# A nanobody against a DUF1127 protein

Let's begin with the surface our nanobody covers. It is a mostly helical patch on a DUF1127 domain-containing protein from Rhodobacterales, where threonines and charged side chains lie alongside a group of leucines.

Here is the target: MSYAQTYSGTAATGTFARLKSSISEKLARRKVYRTTLNELSALSDRELRDLGLARSSLRGIAWQAAYDN

And here is the starting nanobody: QVQLQESGGGLVQAGGSLRLSCAASGRTDSIVSTGWYRQAPGKEREFVATILSVGLPLYADSVKGRFTISRDNAKNTVYLQMNSLKPEDTAVYYCAAKAWVSLEPGSPLELVEYWGQGTQVTVSS

Folding the sequences together gives this model.
């Protein structure tokens, strides 16, 4: 014979779940930023000229792609 | 290996539209960008548009507002919708994809560029 008693604190706290979700979103957005910047950086200088882009602007473009939906 | 096959080229009157398709096959999961280049007779090849793996499209100034690049991930196909075509758009259009590959087991990844055969677009006045 076994006894199993479970006492749960009422009101499952959404605070931890919201905090974990916020951290996960920040990590995902940082990954989009790094991925986008790496792909933009792989463009040749000629390709950037044909697109009308300066290499110095690529960080800003990657930032917008990751954080400014 | 990645293989690219273009389609959709042809002859169209100025002001008309065409849609080019670039179907990718092989190791498509390594592709980081797919784009379009064009080369008119006697001219250097020029970059037209690309779409990054994150879905960000980029366009040359000469085609902004007229061309739209998009991707269907389920079909591994990139499209170039060309509207308001001008005789100056006449060229052979090439699909190209950049992919990170390891050429030998254990080797560092290298950025390799794969090209299609090209499709002719002719815009008559």
């Amino acid at each position: 014979m076994s006894y199993a008693q479970t006492y749960s604190g009422t009101a499952a706290t959404g605070t931890f779940a919201r905090l974990k979700s916020s951290i996960s979103e920040k990590l995902a957005r940082r990954k989009v930023y790094r991925t986008t910047l790496n792909e933009l950086s792989a463009l040749s200088d000629r390709e950037l000229r044909d697109l009308g882009l300066a290499r110095s602007s690529l960080r800003g473009i990657a930032w917008q792609a990751a954080y400014d939906n | 290996q990645v293989q690219l096959q273009e389609s959709g080229g042809g002859l169209v009157q100025a002001g008309g539209s065409l849609r080019l398709s670039c179907a990718a096959s092989g190791r498509t999961d390594s592709i980081v960008s797919t784009g379009w280049y064009r080369q008119a007779p006697g001219k250097e090849r020029e970059f037209v548009a690309t779409i990054l793996s994150v879905g960000l499209p980029l366009y040359a100034d000469s085609v902004k507002g007229r061309f739209t690049i998009s991707r269907d991930n389920a079909k591994n196909t990139v499209y170039l919708q060309m509207n308001s075509l001008k005789p100056e758009d006449t060229a052979v259009y090439y699909c190209a994809a950049k992919a990170w590959v390891s050429l030998e087991p254990g080797s560092p990844l290298e950025l390799v560029e794969y090209w299609g055969q090209g499709t002719q677009v002719t815009v008559s006045s």

Every structure and every change in binding we discuss is a prediction, and nothing has been measured. Numbering runs sequentially along each chain, with no antibody scheme.

At the start, the binder's CDR2 loop meets target Thr35, Glu39 and several leucines. Its framework engages target Arg46, Glu47, Asp50 and Leu51, and CDR3 also reaches Glu47.

## Round 1: Leu58Tyr

We start with Leu58Tyr in CDR2, which ranks worse than the starting design. The leucine rests against target Leu51 and Leu53, a good hydrophobic match. Tyrosine may be too bulky or polar there, though the variant has no reliable pose to confirm it.

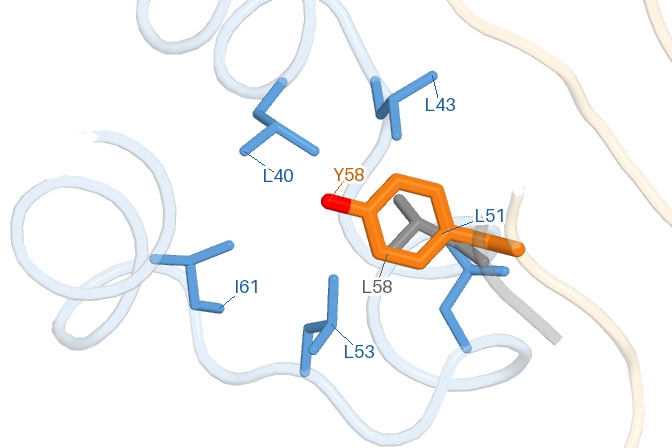
Leu58Tyr near target Leu51 and Leu53, with the old side chain gray, the new one orange and target residues blue. Here and below, any dashes link polar atoms that lie close in one sampled model; a bond that most other predictions lack is treated as absent in the text.

## Round 2: Lys98Ile and Leu111Trp

Together, the CDR3 mutations Lys98Ile and Leu111Trp rank far worse than the start. Binder Lys98 forms a salt bridge with target Glu47, while Leu111 only grazes target Ala42. Isoleucine cannot supply that charge, but with two mutations and an uncertain complex, we cannot divide the blame.

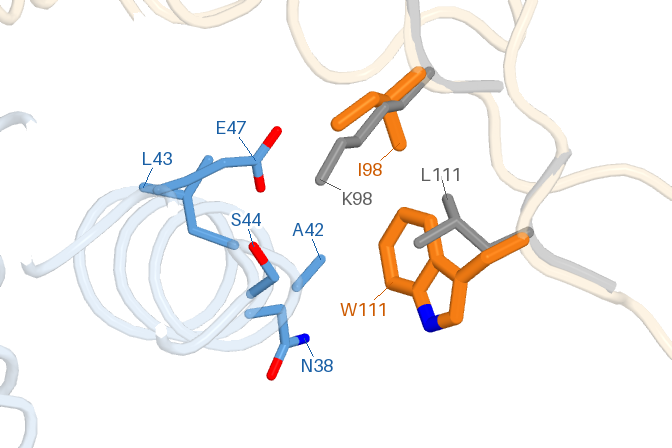
Lys98Ile and Leu111Trp, overlaid on the earlier pose, near target Ala42 and Glu47.

## Round 3: Lys98Met

Lys98Met alone also ranks far worse. Methionine is long and flexible like lysine, but cannot form a salt bridge with target Glu47. No clear binding arrangement emerges, which suggests that length cannot stand in for charge.

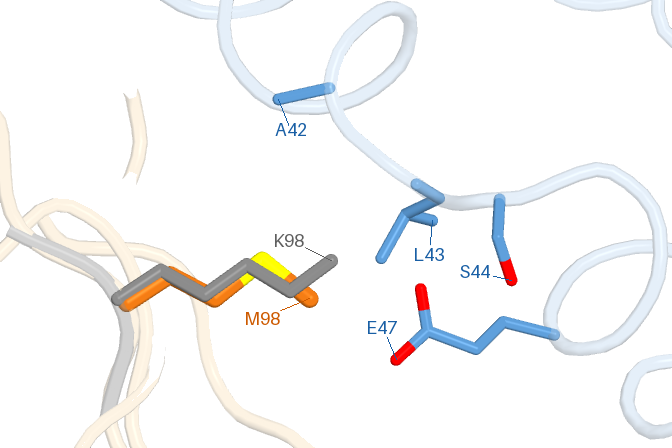
Lys98Met, overlaid on the earlier pose, near target Leu43 and Glu47.

## Round 4: Leu52Trp and Val54Glu

Back in CDR2, Leu52Trp with Val54Glu ranks far worse than the start. The leucine lies against target Glu39 and Leu40, and the valine against Thr35. The new contacts are uncertain, but tryptophan could crowd the helix, and glutamate could repel target Glu39.

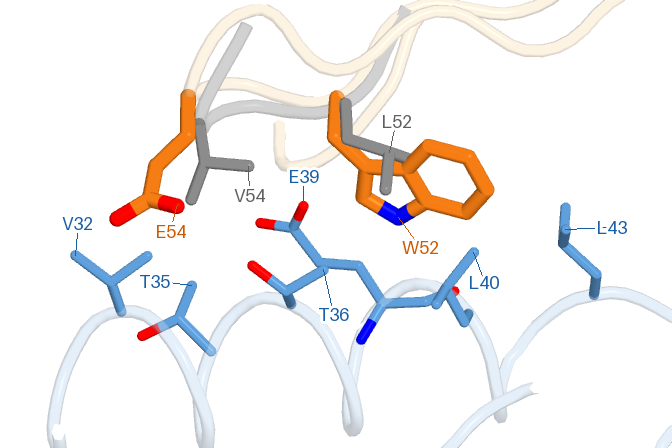
Leu52Trp and Val54Glu, overlaid on the earlier pose, near target Thr35, Glu39 and Leu40.

## Round 5: Lys98Ile

By itself, Lys98Ile ranks far worse, so this mutation is harmful even without the tryptophan at 111. As with methionine, the binder cannot be placed reliably. The likely common cause is losing the positive partner for target Glu47.

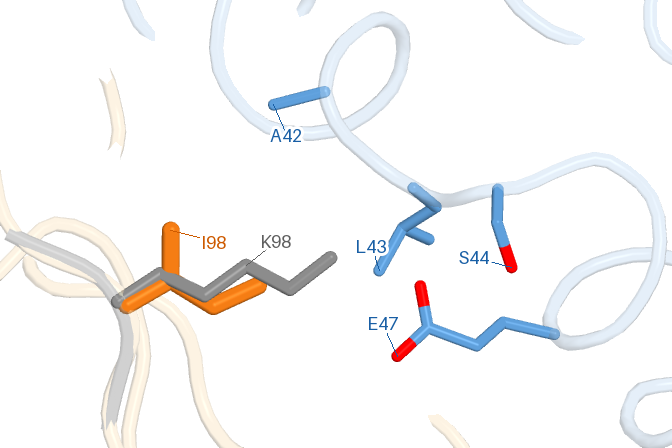
Lys98Ile, overlaid on the earlier pose, near target Leu43 and Glu47.

## Round 6: Ser53Gly

With Ser53Gly in CDR2, the design ranks better than the start. Serine hydrogen-bonds to target Glu39 through both side chain and backbone, and glycine keeps only the backbone bond. Losing a contact does not explain a gain, but perhaps glycine lets the loop settle more comfortably. We carry this forward as the best design so far.

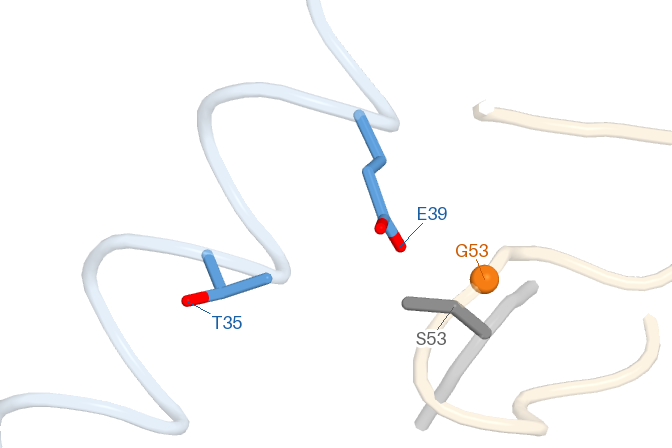
Ser53Gly beside target Thr35 and Glu39.

## Round 7: Val54Thr

Next door we make Val54Thr, and it ranks far worse than the Ser53Gly design. There, the valine touches target Thr35 and Thr36 and makes a backbone hydrogen bond to Glu39. Threonine has a similar shape, with a hydroxyl replacing a methyl. Its placement is unresolved, so the contacts leave this drop unexplained.

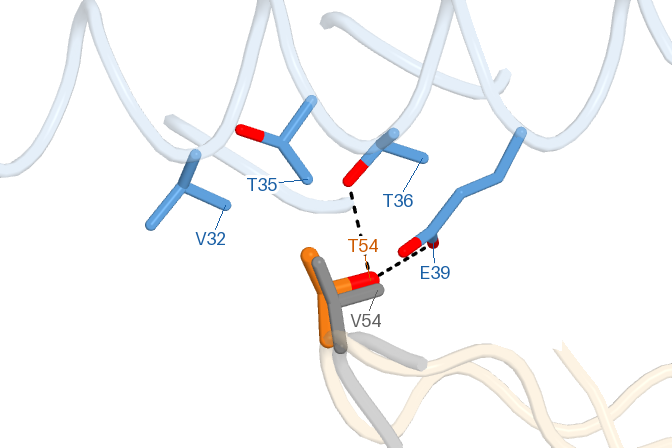
Val54Thr beside target Thr35, Thr36 and Glu39.

## Round 8: Leu52Val

Shortening a side chain with Leu52Val gives a design that ranks far worse. Valine is still hydrophobic, but may not reach target Glu39 and Leu40 as leucine does. Without a dependable pose, that remains an inference.

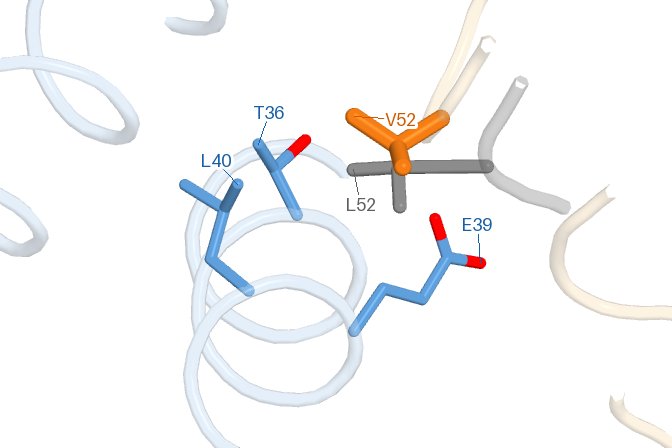
Leu52Val beside target Glu39 and Leu40.

## Round 9: Leu52Tyr and Leu111Phe

What about aromatic rings, Leu52Tyr and Leu111Phe? This pair ranks far worse. In the best design so far, binder Leu52 meets target Glu39 and Leu40, and binder Leu111 rests on target Ala42. Either ring might fit poorly, but the modelled complex is too uncertain to say which.

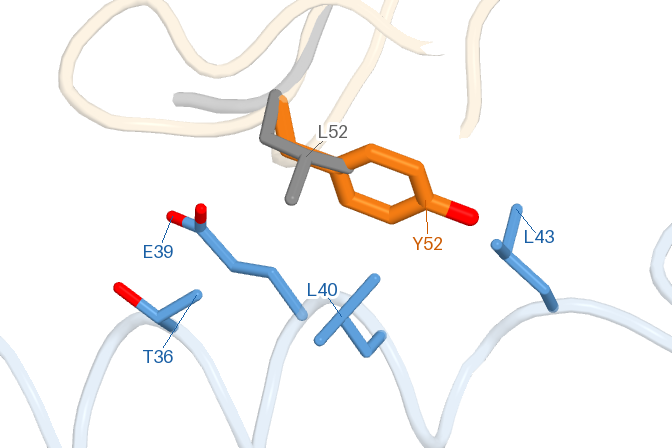
Leu52Tyr, overlaid on the earlier pose, near target Glu39 and Leu40.

## Round 10: Leu58Val

Leu58Val ranks far worse than the best design so far. The leucine contacts target Leu51, while the valine variant finds no convincing fit. Since tyrosine also loses ground, this spot seems to prefer leucine's particular reach and shape.

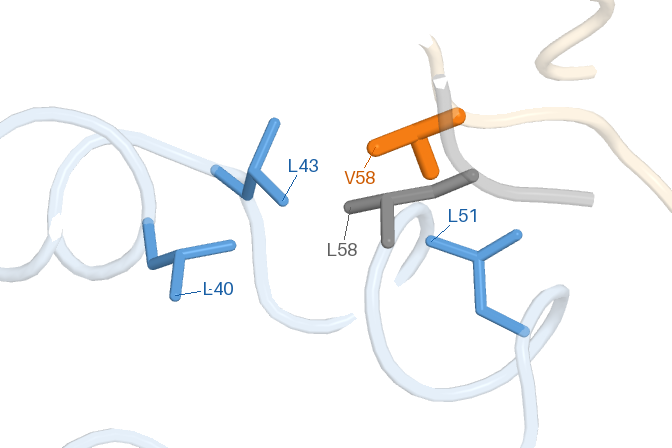
Leu58Val beside target Leu40, Leu43 and Leu51.

## Round 11: Leu52Pro and Leu111Pro

When we introduce Leu52Pro and Leu111Pro, the design ranks far worse. The leucines cover target Glu39, Leu40 and Ala42, and where the prolines sit is unclear. Proline offers less reach and constrains the backbone, so either loop could suffer.

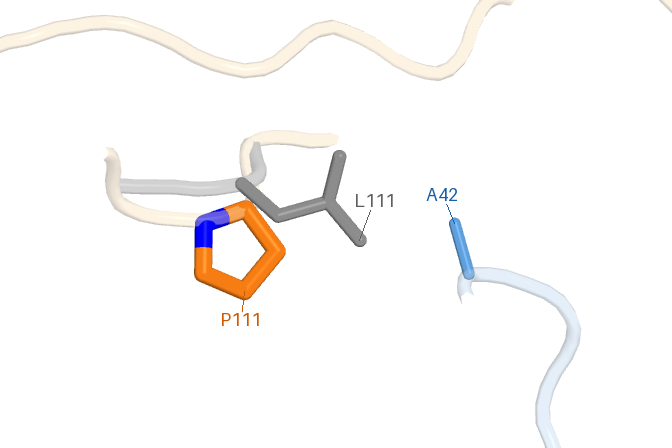
Leu111Pro, overlaid on the earlier pose, near target Ala42.

## Round 12: Leu58Gly and Leu111Phe

The combination of Leu58Gly and Leu111Phe ranks far worse. Glycine removes the side chain that meets target Leu51, and phenylalanine enlarges the one beside target Ala42. Lost hydrophobic contact is a plausible cause, but we have no trustworthy pose and neither mutation is isolated.

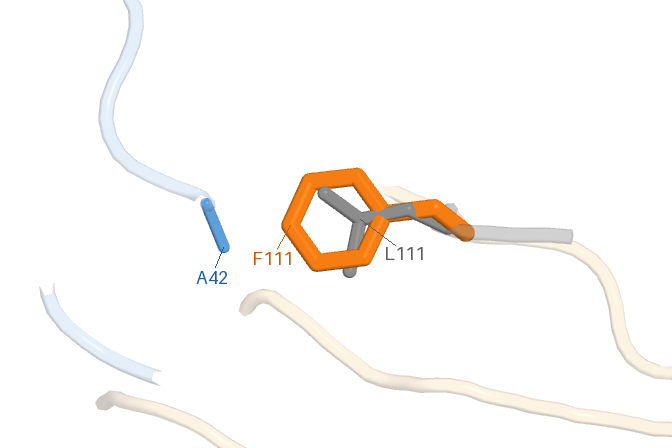
Leu111Phe, overlaid on the earlier pose, near target Ala42.

## Round 13: Val54Thr and Pro57Thr

Pairing Val54Thr with Pro57Thr in CDR2 gives a design that ranks far better than Ser53Gly alone. Binder Thr54 keeps the contact with target Thr35 and the backbone bond to Glu39, and adds hydrogen bonds to Thr36 and Glu39. Its hydroxyl suits this polar stretch of helix. Elsewhere, framework Phe47 gains contact with target Leu43.

Notice that position 57 makes no lasting target contact as either proline or threonine, and recall that Val54Thr without it ranks far worse. Replacing the proline may free the loop to position Thr54. We have not seen Pro57Thr alone, so the credit goes to the pair, and both join Gly53 in the best design so far.

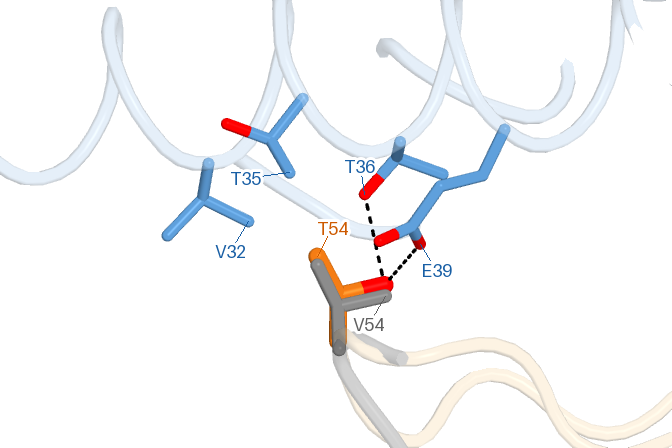
Val54Thr beside target Val32, Thr35, Thr36 and Glu39.

## Round 14: Leu56Phe

Against this new design, Leu56Phe in CDR2 ranks far worse. Leucine touches target Leu40 and Ala65, whereas phenylalanine keeps Ala65 but trades Leu40 for Ile61. Binder Thr54 also loses a hydrogen bond to target Glu39, which suggests that making room for the ring shifts the loop.

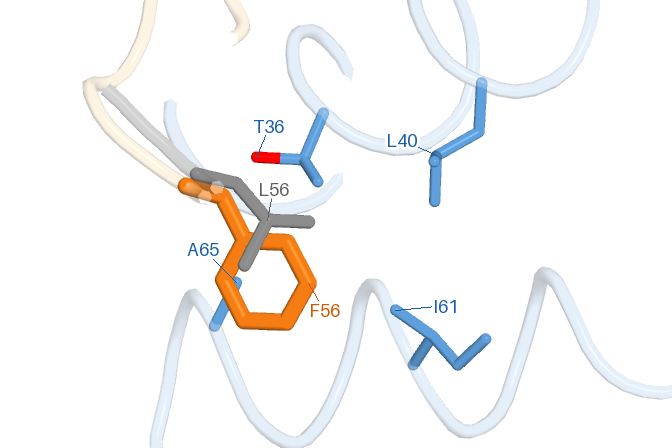
Leu56Phe among target Leu40, Ile61 and Ala65.

## Round 15: Leu52Asn and Thr54Tyr

With Leu52Asn and Thr54Tyr, the binder ranks far worse. Asparagine puts a polar amide where leucine meets target Glu39 and Leu40, and tyrosine probably carries its hydroxyl too far out to replace threonine's hydrogen bonds. Either could matter, as the new geometry is undetermined.

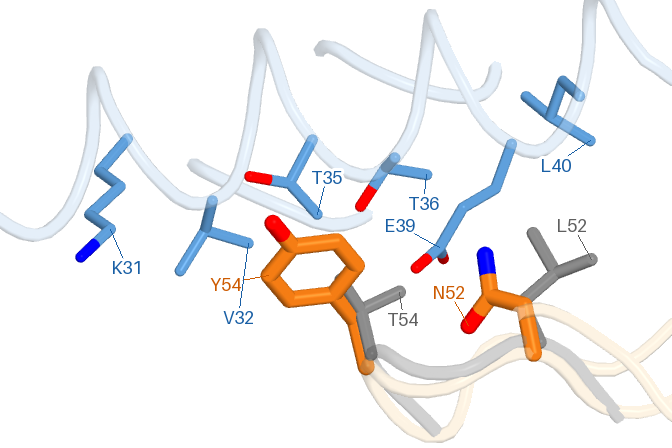
Thr54Tyr and Leu52Asn, overlaid on the earlier pose, near target Thr36, Glu39 and Leu40.

## Round 16: Thr54Tyr and Leu111Ile

Thr54Tyr, this time with Leu111Ile, ranks far worse. The tyrosine lies against target Lys31, Val32 and Thr35, giving up the hydrogen bonds to Thr36 and Glu39. In CDR3, Ile111 does not maintain the contact with target Ala42, and Lys98 loses its contact with target Leu43. The ring's new contacts apparently cannot offset losses in both loops.

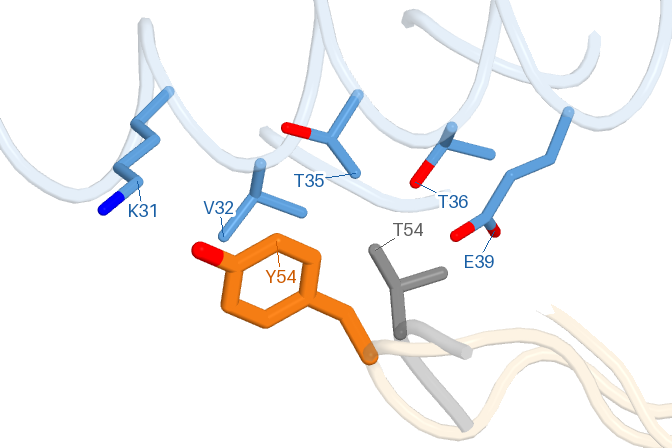
Thr54Tyr beside target Lys31, Val32, Thr35, Thr36 and Glu39.

## Round 17: Leu56Tyr and Lys98Phe

Leu56Tyr with Lys98Phe ranks far worse than the best design so far. Rings replace the leucine on target Leu40 and Ala65 and the lysine that touches target Leu43 and pairs with Glu47. No reliable complex results. Losing the charge fits the earlier rounds, though bulk at 56 may contribute.

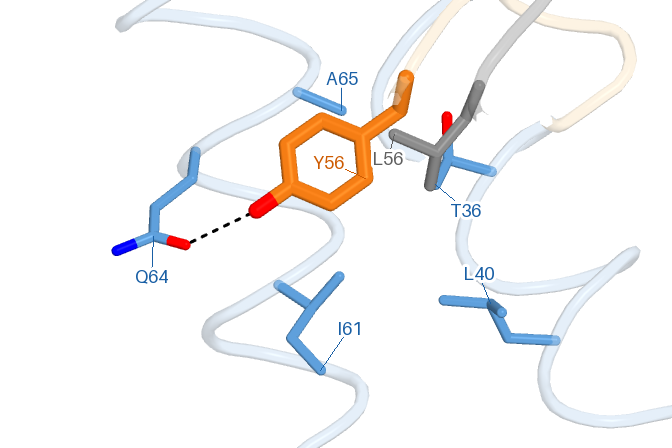
Leu56Tyr among target Leu40, Ile61, Gln64 and Ala65.

## The design with Ser53Gly, Val54Thr and Pro57Thr

The best design overall carries Ser53Gly, Val54Thr and Pro57Thr, all in CDR2. It ranks far better than the start, and its interface is predicted with confidence.

Here is its sequence: QVQLQESGGGLVQAGGSLRLSCAASGRTDSIVSTGWYRQAPGKEREFVATILGTGLTLYADSVKGRFTISRDNAKNTVYLQMNSLKPEDTAVYYCAAKAWVSLEPGSPLELVEYWGQGTQVTVSS

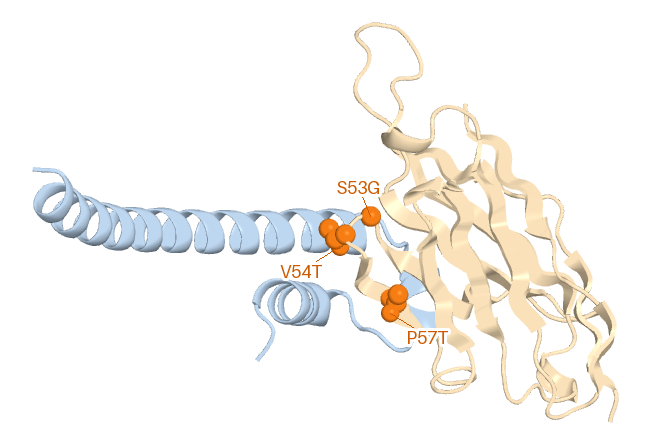
The whole final complex, with the target pale blue, the binder pale orange and the side chains changed from the start as orange spheres.

So what does this target want? In CDR2, the predictions favor leucines at binder positions 52, 56 and 58, against the hydrophobic surface formed by target Leu40, Leu51, Leu53 and Ala65. They favor glycine at 53 and a small hydrogen-bonding threonine at 54, facing target Thr36 and Glu39, provided threonine also replaces the proline at 57.

In CDR3, they favor a positive lysine at 98 opposite target Glu47. Binder Leu111 stays on target Ala42, although it is never varied alone. The framework contributes too, with Tyr37 on target Glu47, Glu44 and Arg45 on target Arg46, and Phe47 across target Leu43, Glu47, Asp50 and Leu51, but no round tests these positions.

What the predictions disfavor is an uncharged residue at 98, a shorter side chain at 52 or 58, and an aromatic ring at 56 or 58.